# Tuning a nanobody against ribosomal protein bS18

The target is the bacterial small ribosomal subunit protein bS18.

Target sequence: MAGGRRGGRAKRRKVCYFTSNGITHIDYKDVDLLKKFVSERGKILPRRVTGTNAKYQRKLTAAIKRARQMALLPYVSGE

Starting nanobody, numbered sequentially along the chain: QVQLVESGGGLVQPGGSLRLSCAASGSISSNDYMGWYRQAPGKQRELVAHISSSGFPTYADSVKGRFTISRDNAKNTVYLQMNSLKPEDTAVYYCNENYPYINRENYGSLEIYDSWGQGTQVTVSS

Backbone model:
Amino acid sequence: MAGGRRGGRAKRRKVCYFTSNGITHIDYKDVDLLKKFVSERGKILPRRVTGTNAKYQRKLTAAIKRARQMALLPYVSGE
Amino acid sequence: QVQLVESGGGLVQPGGSLRLSCAASGSISSNDYMGWYRQAPGKQRELVAHISSSGFPTYADSVKGRFTISRDNAKNTVYLQMNSLKPEDTAVYYCNENYPYINRENYGSLEIYDSWGQGTQVTVSS
């Protein structure tokens, strides 16, 4: 794999990405981050799957919707 | 495997400046976040700053306006310019490469992969 994403790295699952990394602000312009939290069809992934806590799920949803409005992210395909 | 090498730590007076560098080598993801955490004696490791592969920065509230993170993707190097240093900035600073990955085989489960440098000491003392 280009980039060696799994070699030598510690894996963590089912933790809130934002609280575990001390991230308190989710900017709609950070499309690299936002893309991690949408499906291939463009749907926002639910917190039960990603482990995002409720506070940050709300912030994340708002940022993704803003990014869609600004044409930085696509809307859900097939709509 | 990603290898991260920090440099630029040292002893500085309050109000002084330091510039940390972290060079990444090996298999680097194009969708990672690189940046800095710090750990003071008796405290938990905390985020200082991260920067995305497209150059978007995130700062801890305690360092906003004083620290600037930047990234040179051609050199796979991230820099932390630390200005207006305070005694409470004293810590070991660790370079980090953070890669959140959505595992499509596990129906969108979020997996977080981390790599860490060895740390560089920053001491702010009068």

Every structure and binding effect here is a computer prediction, not a measurement.

## 1. S27G, Y33H and L110Q

Problem: Does mutating the binder with S27G, Y33H and L110Q help or hurt?

Solution: It hurts predicted binding, and the variant cannot be placed reliably. In the starting design, S27 and Y33 in CDR1 hydrogen-bond to target R9 and D30, respectively, while L110 in CDR3 rests against target F37 and T50. Polar glutamine may suit that aromatic neighborhood poorly, though any of the mutations could be responsible.

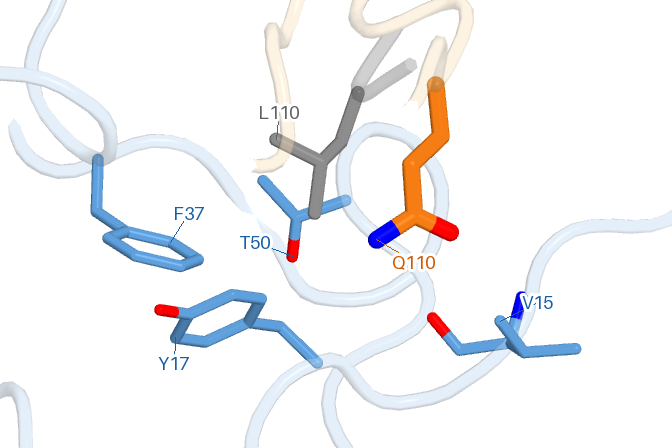
L110Q near target V15, Y17, F37 and T50, with the old side chain gray, the new one orange and target residues blue. The close-ups each come from a single predicted structure, whose polar contacts are dashed; the text follows the consensus of the predictions, so the two can differ.

## 2. Y99E, L110E and D114E

Problem: Would Y99E, L110E and D114E, all in CDR3, disrupt binding?

Solution: Yes, predicted binding suffers, and no dependable pose emerges. Y99 only grazes target K36, but D114 forms a salt bridge with target R12. Extra negative charge looks attractive against such a basic protein, yet burying glutamate 110 beside target F37 could be costly. The starting design remains the working design.

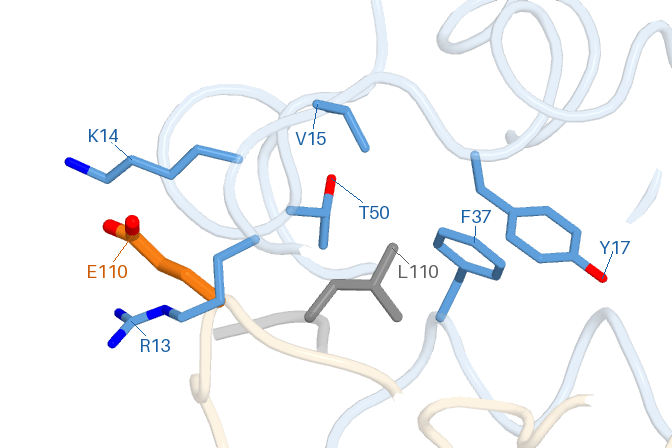
L110E laid onto the earlier pose, near target K14, Y17, F37 and T50.

## 3. S29T, Y33F and F56Y

Problem: Would the S29T, Y33F, F56Y variant be preferred over the working design?

Solution: Yes, it is predicted to bind better. F33 gives up tyrosine's hydrogen bonds to target D30 and L33, and lies against target D32, L33 and K36. In CDR2, Y56 keeps its packing and adds a hydrogen bond to target D27. T29 makes no lasting contact. A hydroxyl may be more useful at 56 than at 33, but neither change is tested alone. All three mutations carry forward.

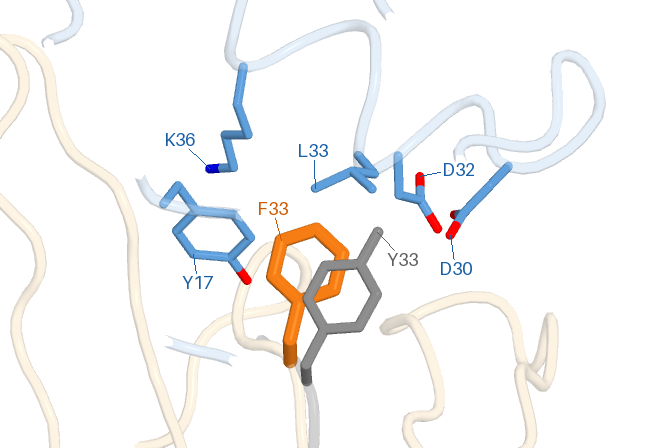
Y33F beside target D30, D32, L33 and K36.

## 4. N98M, L110Y and D114Y

Problem: With N98M, L110Y and D114Y, does the binder become less sticky toward the target?

Solution: Yes, less sticky in the prediction, with an uncertain pose. Methionine cannot reproduce the side-chain hydrogen bond from CDR3's N98 to target Y17, and tyrosine 114 lacks the charge to pair with target R12. Tyrosine 110 may also crowd target F37 and T50.

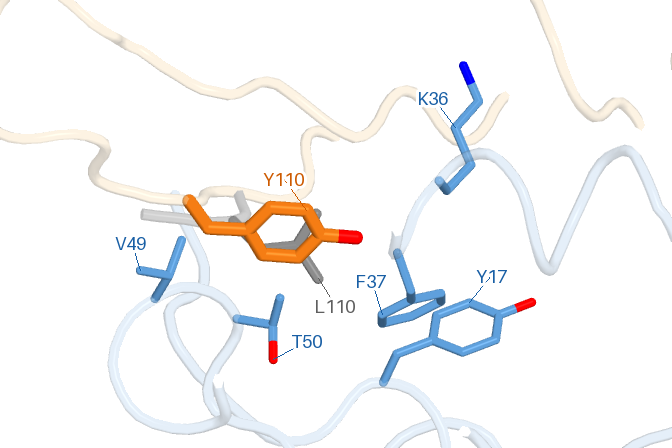
L110Y near target F37, V49 and T50.

## 5. T58P, S109G and Y113F

Problem: Does the combination of T58P, S109G and Y113F help or hurt?

Solution: The prediction is that it hurts. In CDR3, Y113 hydrogen-bonds to the backbone of target G4 and lies along R5, R6, R9 and K11; F113 keeps only R9 and K11. G109 loses serine's contact with target K14, while CDR2 position 58 was marginal already. Glycine and proline also alter backbone flexibility, so the cause is unclear.

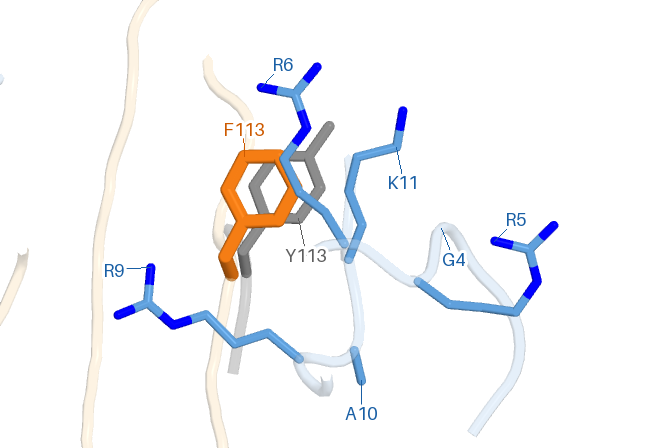
Y113F beside target G4, R5, R6, R9 and K11.

## 6. Y113L

Problem: Would Y113L alone disrupt binding?

Solution: No, it enhances predicted binding. Like phenylalanine, leucine keeps target R9 and K11 and lets go of G4, R5 and R6, so the contacts do not explain the gain. Perhaps a compact hydrophobic group fits well against the carbon stems of arginine and lysine. Y113L joins the working design.

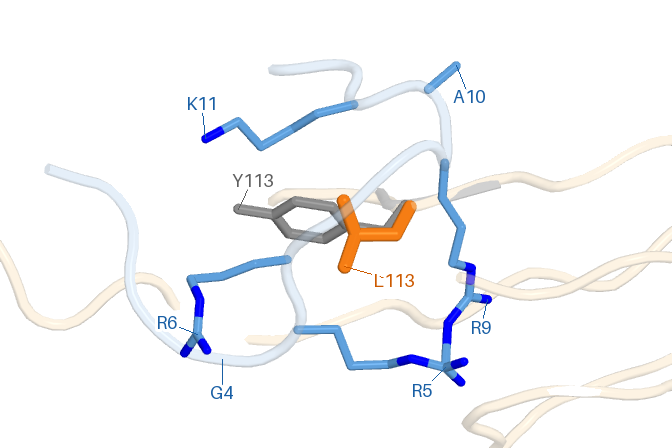
Y113L beside target G4, R5, R6, R9 and K11.

## 7. T29N, L110V and L113K

Problem: Would the T29N, L110V, L113K variant engage the target better?

Solution: No, the working design is predicted to bind far better, and the variant has no trustworthy pose. T29 has no steady contact to lose. Lysine 113 would put positive charge beside target R9 and K11, and the shorter valine 110 might fall short of target F37.

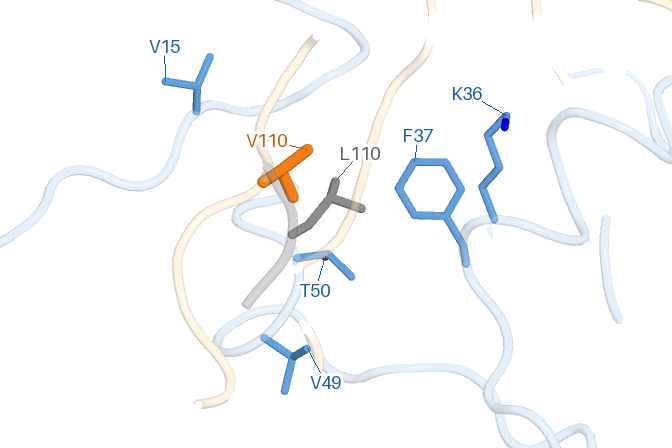
L110V near target F37, V49 and T50.

## 8. F33Y, T58K and E105M

Problem: Do F33Y, T58K and E105M make the binder less sticky?

Solution: Yes, far less sticky by prediction, and its placement is unresolved. F33Y restores a hydroxyl beside target D32, L33 and K36, although the starting design tolerated it. T58 only brushes target D30, and CDR3's E105 has no stable partner. Replacing these two makes the binder more positive, which a basic target may resist.

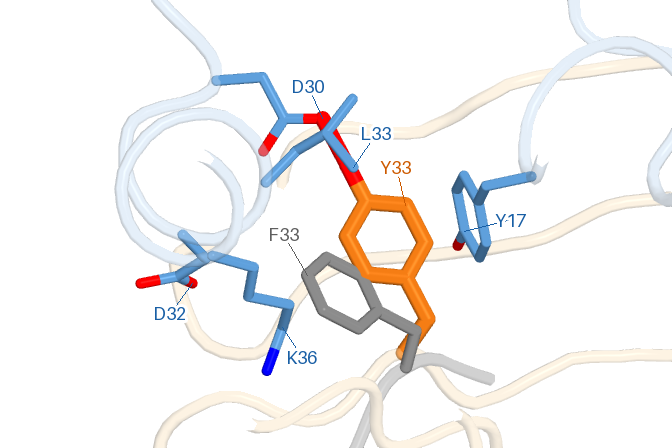
F33Y beside target D30, D32, L33 and K36.

## 9. S27D, Y56P and L110F

Problem: Do S27D, Y56P and L110F together help or hurt?

Solution: They hurt predicted binding badly, leaving no credible pose. S27 no longer has a steady contact, but proline 56 removes the ring that covers target D27, K29 and D30, along with its hydroxyl. Phenylalanine keeps position 110 hydrophobic, though it may be the wrong shape beside target F37.

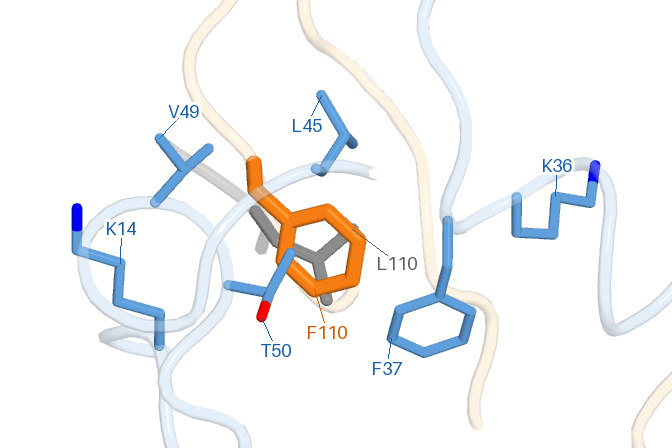
L110F near target F37, L45, V49 and T50.

## 10. N31T, P100L and D114M

Problem: Would N31T, P100L and D114M disrupt binding?

Solution: No, predicted binding improves greatly. In CDR3, L100 keeps proline's contacts with target Y17 and K36, reaches F37 too, and hydrogen-bonds to K36 through its backbone. M114 trades the salt bridge with target R12 for contact with S20, retaining its backbone bond to A10. T31 only skims target R9, while neighboring binder D32 gains a salt bridge with target K36.

Better filling of the aromatic patch is a plausible reason, though these mutations share the credit. All three carry forward.

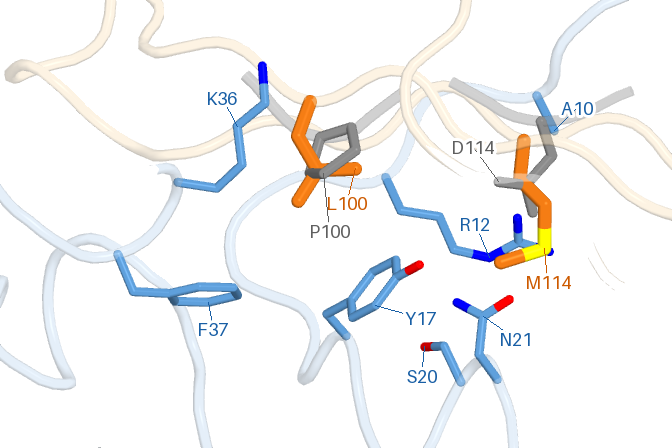
D114M and P100L among target A10, R12, Y17, S20, K36 and F37.

## 11. N98S

Problem: Would the N98S variant be preferred over the working design?

Solution: No, the working design is expected to bind far better. N98 now rests on target Y17 and hydrogen-bonds to N21. Serine exchanges those contacts for a hydrogen bond to Y17. Meanwhile, binder H50 loses target Y17 and I23, and binder N96 loses N21. Asparagine's length and amide appear to hold a wider polar network together.

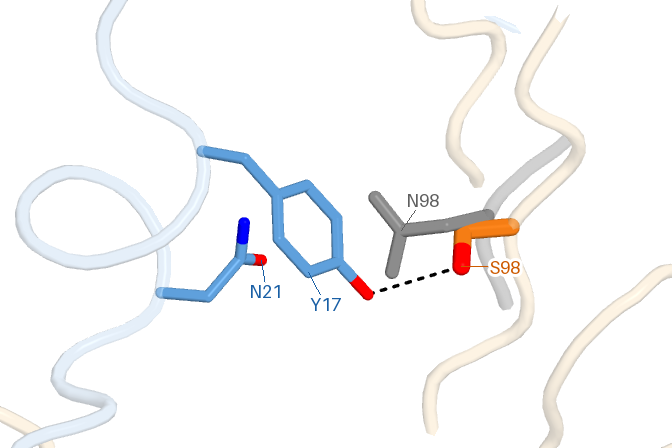
N98S beside target Y17 and N21.

## 12. S30Y, E111D and I112V

Problem: With S30Y, E111D and I112V, does the binder become less sticky?

Solution: Yes, much less sticky in the model, and the pose shifts. In CDR3, E111 forms salt bridges with target K11 and R13, whereas the shorter D111 pairs with R12. V112 still touches target Y17 but loses its backbone bond to R12, and CDR1's Y30 loses the backbone bond to R9. Keeping the same charge or hydrophobicity may not be enough when reach changes.

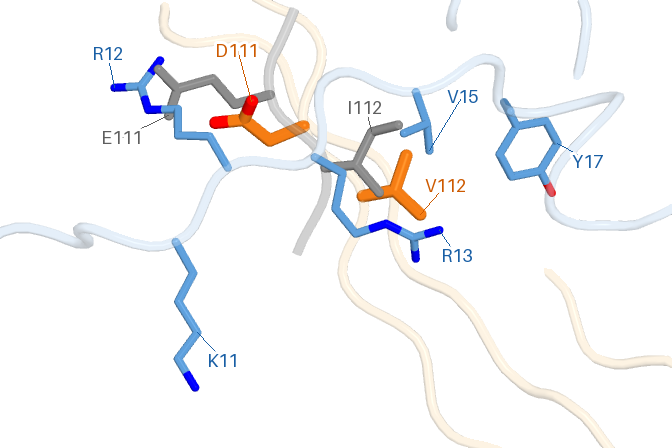
I112V and E111D beside target K11, R12, R13 and Y17.

## 13. N106Y, L113Y and M114D

Problem: Does combining N106Y, L113Y and M114D help or hurt?

Solution: It hurts considerably, according to the prediction. Y106 keeps asparagine's contact with target R13, Y113 regains R5 and R6, and D114 recovers the R12 salt bridge while losing S20. Elsewhere, binder F33 loses target K36 and H50 loses its bond to Y17. The recovered contacts may come at the expense of the central fit.

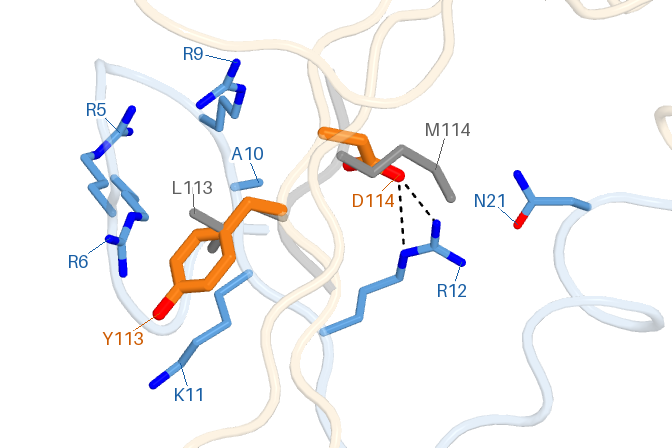
M114D and L113Y beside target R5, R6, R9, K11 and R12.

## 14. L100G

Problem: Would L100G disrupt binding?

Solution: Yes, predicted binding is severely disrupted, and the binder cannot be positioned with confidence. Glycine removes the side chain lying against target Y17, K36 and F37. That probably leaves a gap and loosens CDR3, pointing to L100 as a hydrophobic anchor.

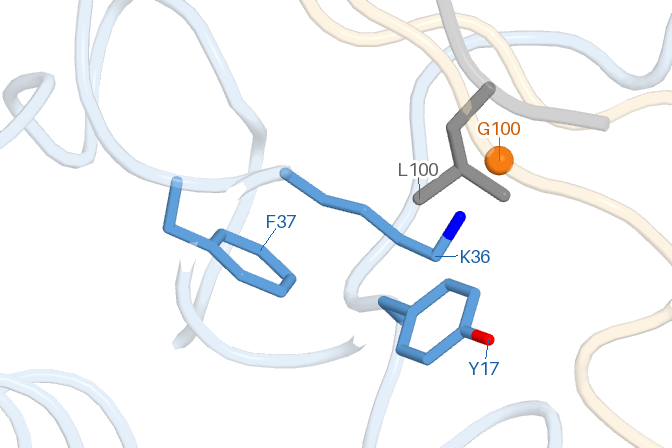
L100G beside target Y17, K36 and F37.

## 15. M114S

Problem: Would the M114S variant be preferred for engaging the target?

Solution: No, the two are predicted to bind about equally. Serine loses methionine's contact with target S20 but keeps the backbone hydrogen bond to A10, suggesting that methionine's bulk adds little. The working design keeps M114.

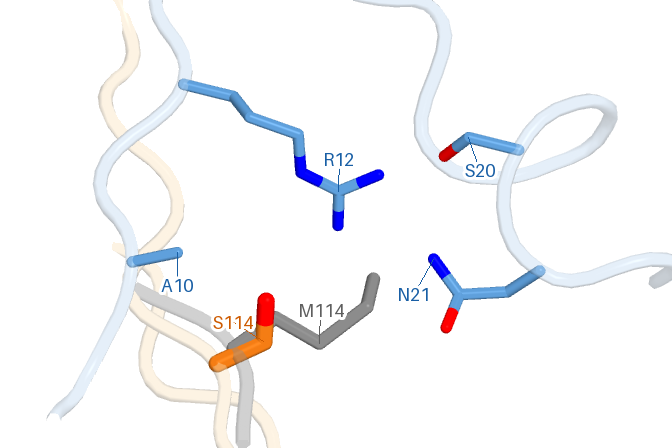
M114S near target A10, R12 and S20.

## 16. D32V, L110I and L113I

Problem: Do D32V, L110I and L113I leave the binder less sticky?

Solution: Yes, predicted stickiness falls sharply, and the pose is unreliable. Valine 32 cannot form the salt bridge with target K36. Isoleucine branches closer to the backbone than leucine, which could disturb both the packing at 113 and the backbone bonds from 110 to target K14 and V49.

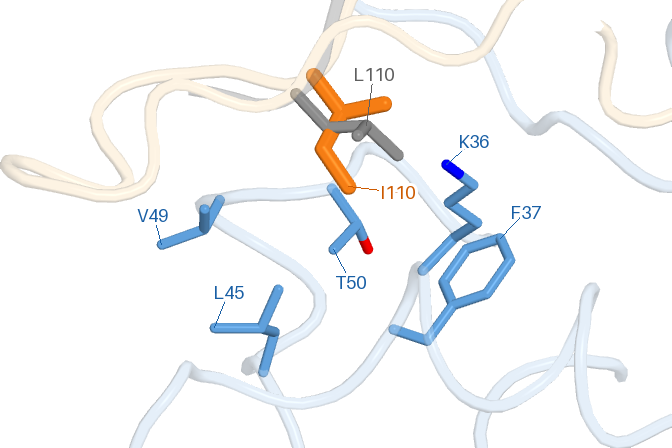
L110I near target F37, L45, V49 and T50.

## 17. F33P, S109G and E111R

Problem: Do F33P, S109G and E111R help or hurt?

Solution: They do serious harm to predicted binding, with no convincing pose. Proline 33 removes the ring resting on target D32, L33 and K36, and glycine 109 removes the side chain near target K14. Arginine 111 would face target K11 and R13, likely turning attraction into repulsion.

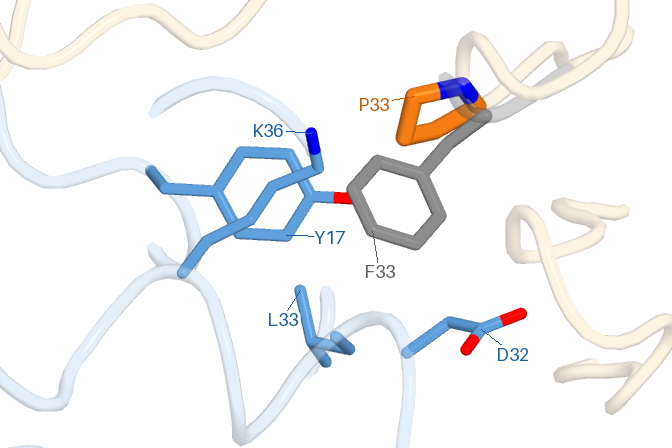
F33P beside target D32, L33 and K36.

## 18. R104Y, N106Y and I112V

Problem: Would R104Y, N106Y and I112V, all in CDR3, disrupt binding?

Solution: Yes, strongly, in the prediction. Y104 loses arginine's salt bridge with target E40, and Y106 loses contact with R13. V112 keeps both target Y17 and the backbone bond to R12, although binder F33 and H50 lose contacts. The missing charge pair may contribute, but its effect is not isolated.

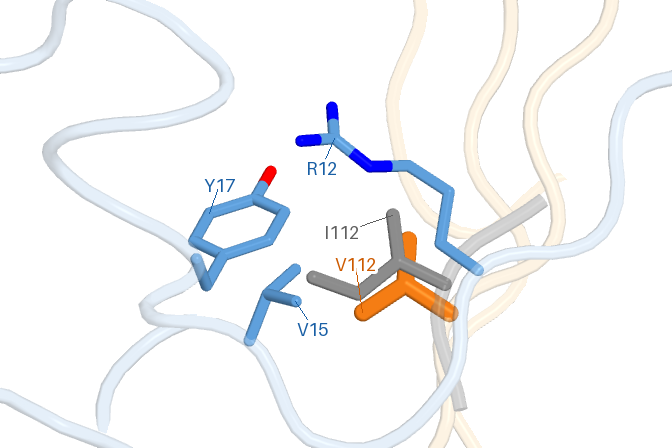
I112V beside target R12, V15 and Y17.

## 19. F33L, S53M and Y101E

Problem: Would the F33L, S53M, Y101E variant be preferred over the working design?

Solution: No, the working design is predicted to bind far better. Leucine 33 leaves target D32, L33 and K36 for Y17 and N21, while framework Y37 loses contacts with target N21. CDR2 position 53 still only grazes target D32. In CDR3, E101 gains a salt bridge with target R6, which apparently cannot offset the rearrangement.

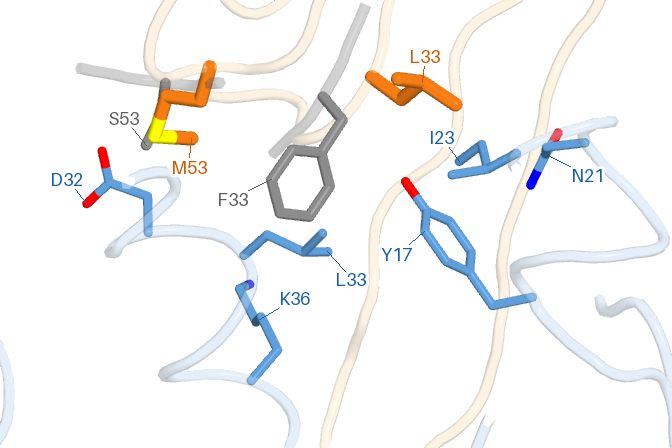
F33L and S53M near target Y17, N21, D32, L33 and K36.

## What this target wants

The best design is variant 10, carrying S29T, N31T, Y33F, F56Y, P100L, Y113L and D114M. It is predicted to bind far better than the starting nanobody, with a confidently modelled interface.

Final sequence: QVQLVESGGGLVQPGGSLRLSCAASGSITSTDFMGWYRQAPGKQRELVAHISSSGYPTYADSVKGRFTISRDNAKNTVYLQMNSLKPEDTAVYYCNENYLYINRENYGSLEILMSWGQGTQVTVSS

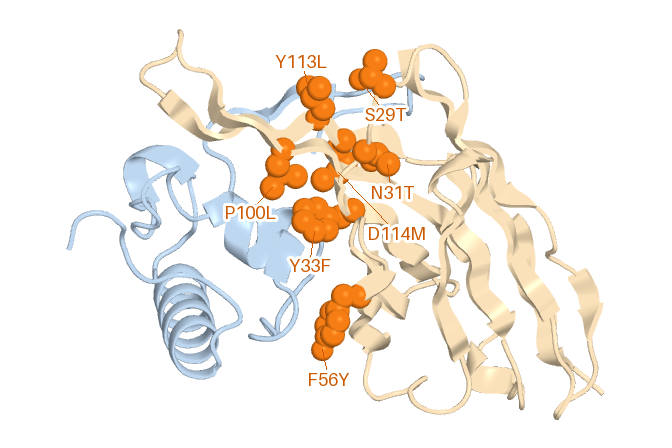
The final complex, with the target pale blue, the binder pale orange and the changed side chains as orange spheres.

Single mutations give the clearest guidance. The predictions favor leucine at binder position 100 against target Y17, K36 and F37, asparagine at 98 beside target Y17 and N21, and leucine over tyrosine at 113 against target R9 and K11. Position 114 accepts methionine or serine, both keeping the backbone bond to target A10.

Combined mutations suggest, less firmly, keeping F33 against target L33 and K36, Y56 against target D27, and I112 against target Y17. Every variant replacing L110, beside target F37 and T50, loses a reliable pose, though always with other mutations present. The favored charges have specific partners: binder D32 with target K36, E111 with target K11 and R13, and R104 with target E40.

The predictions argue against shrinking 98 or 100, placing positive charge at 111 or 113, and putting proline in place of the rings at 33 or 56. They favor a well-fitted center over extra contacts with the target's basic N-terminal tail.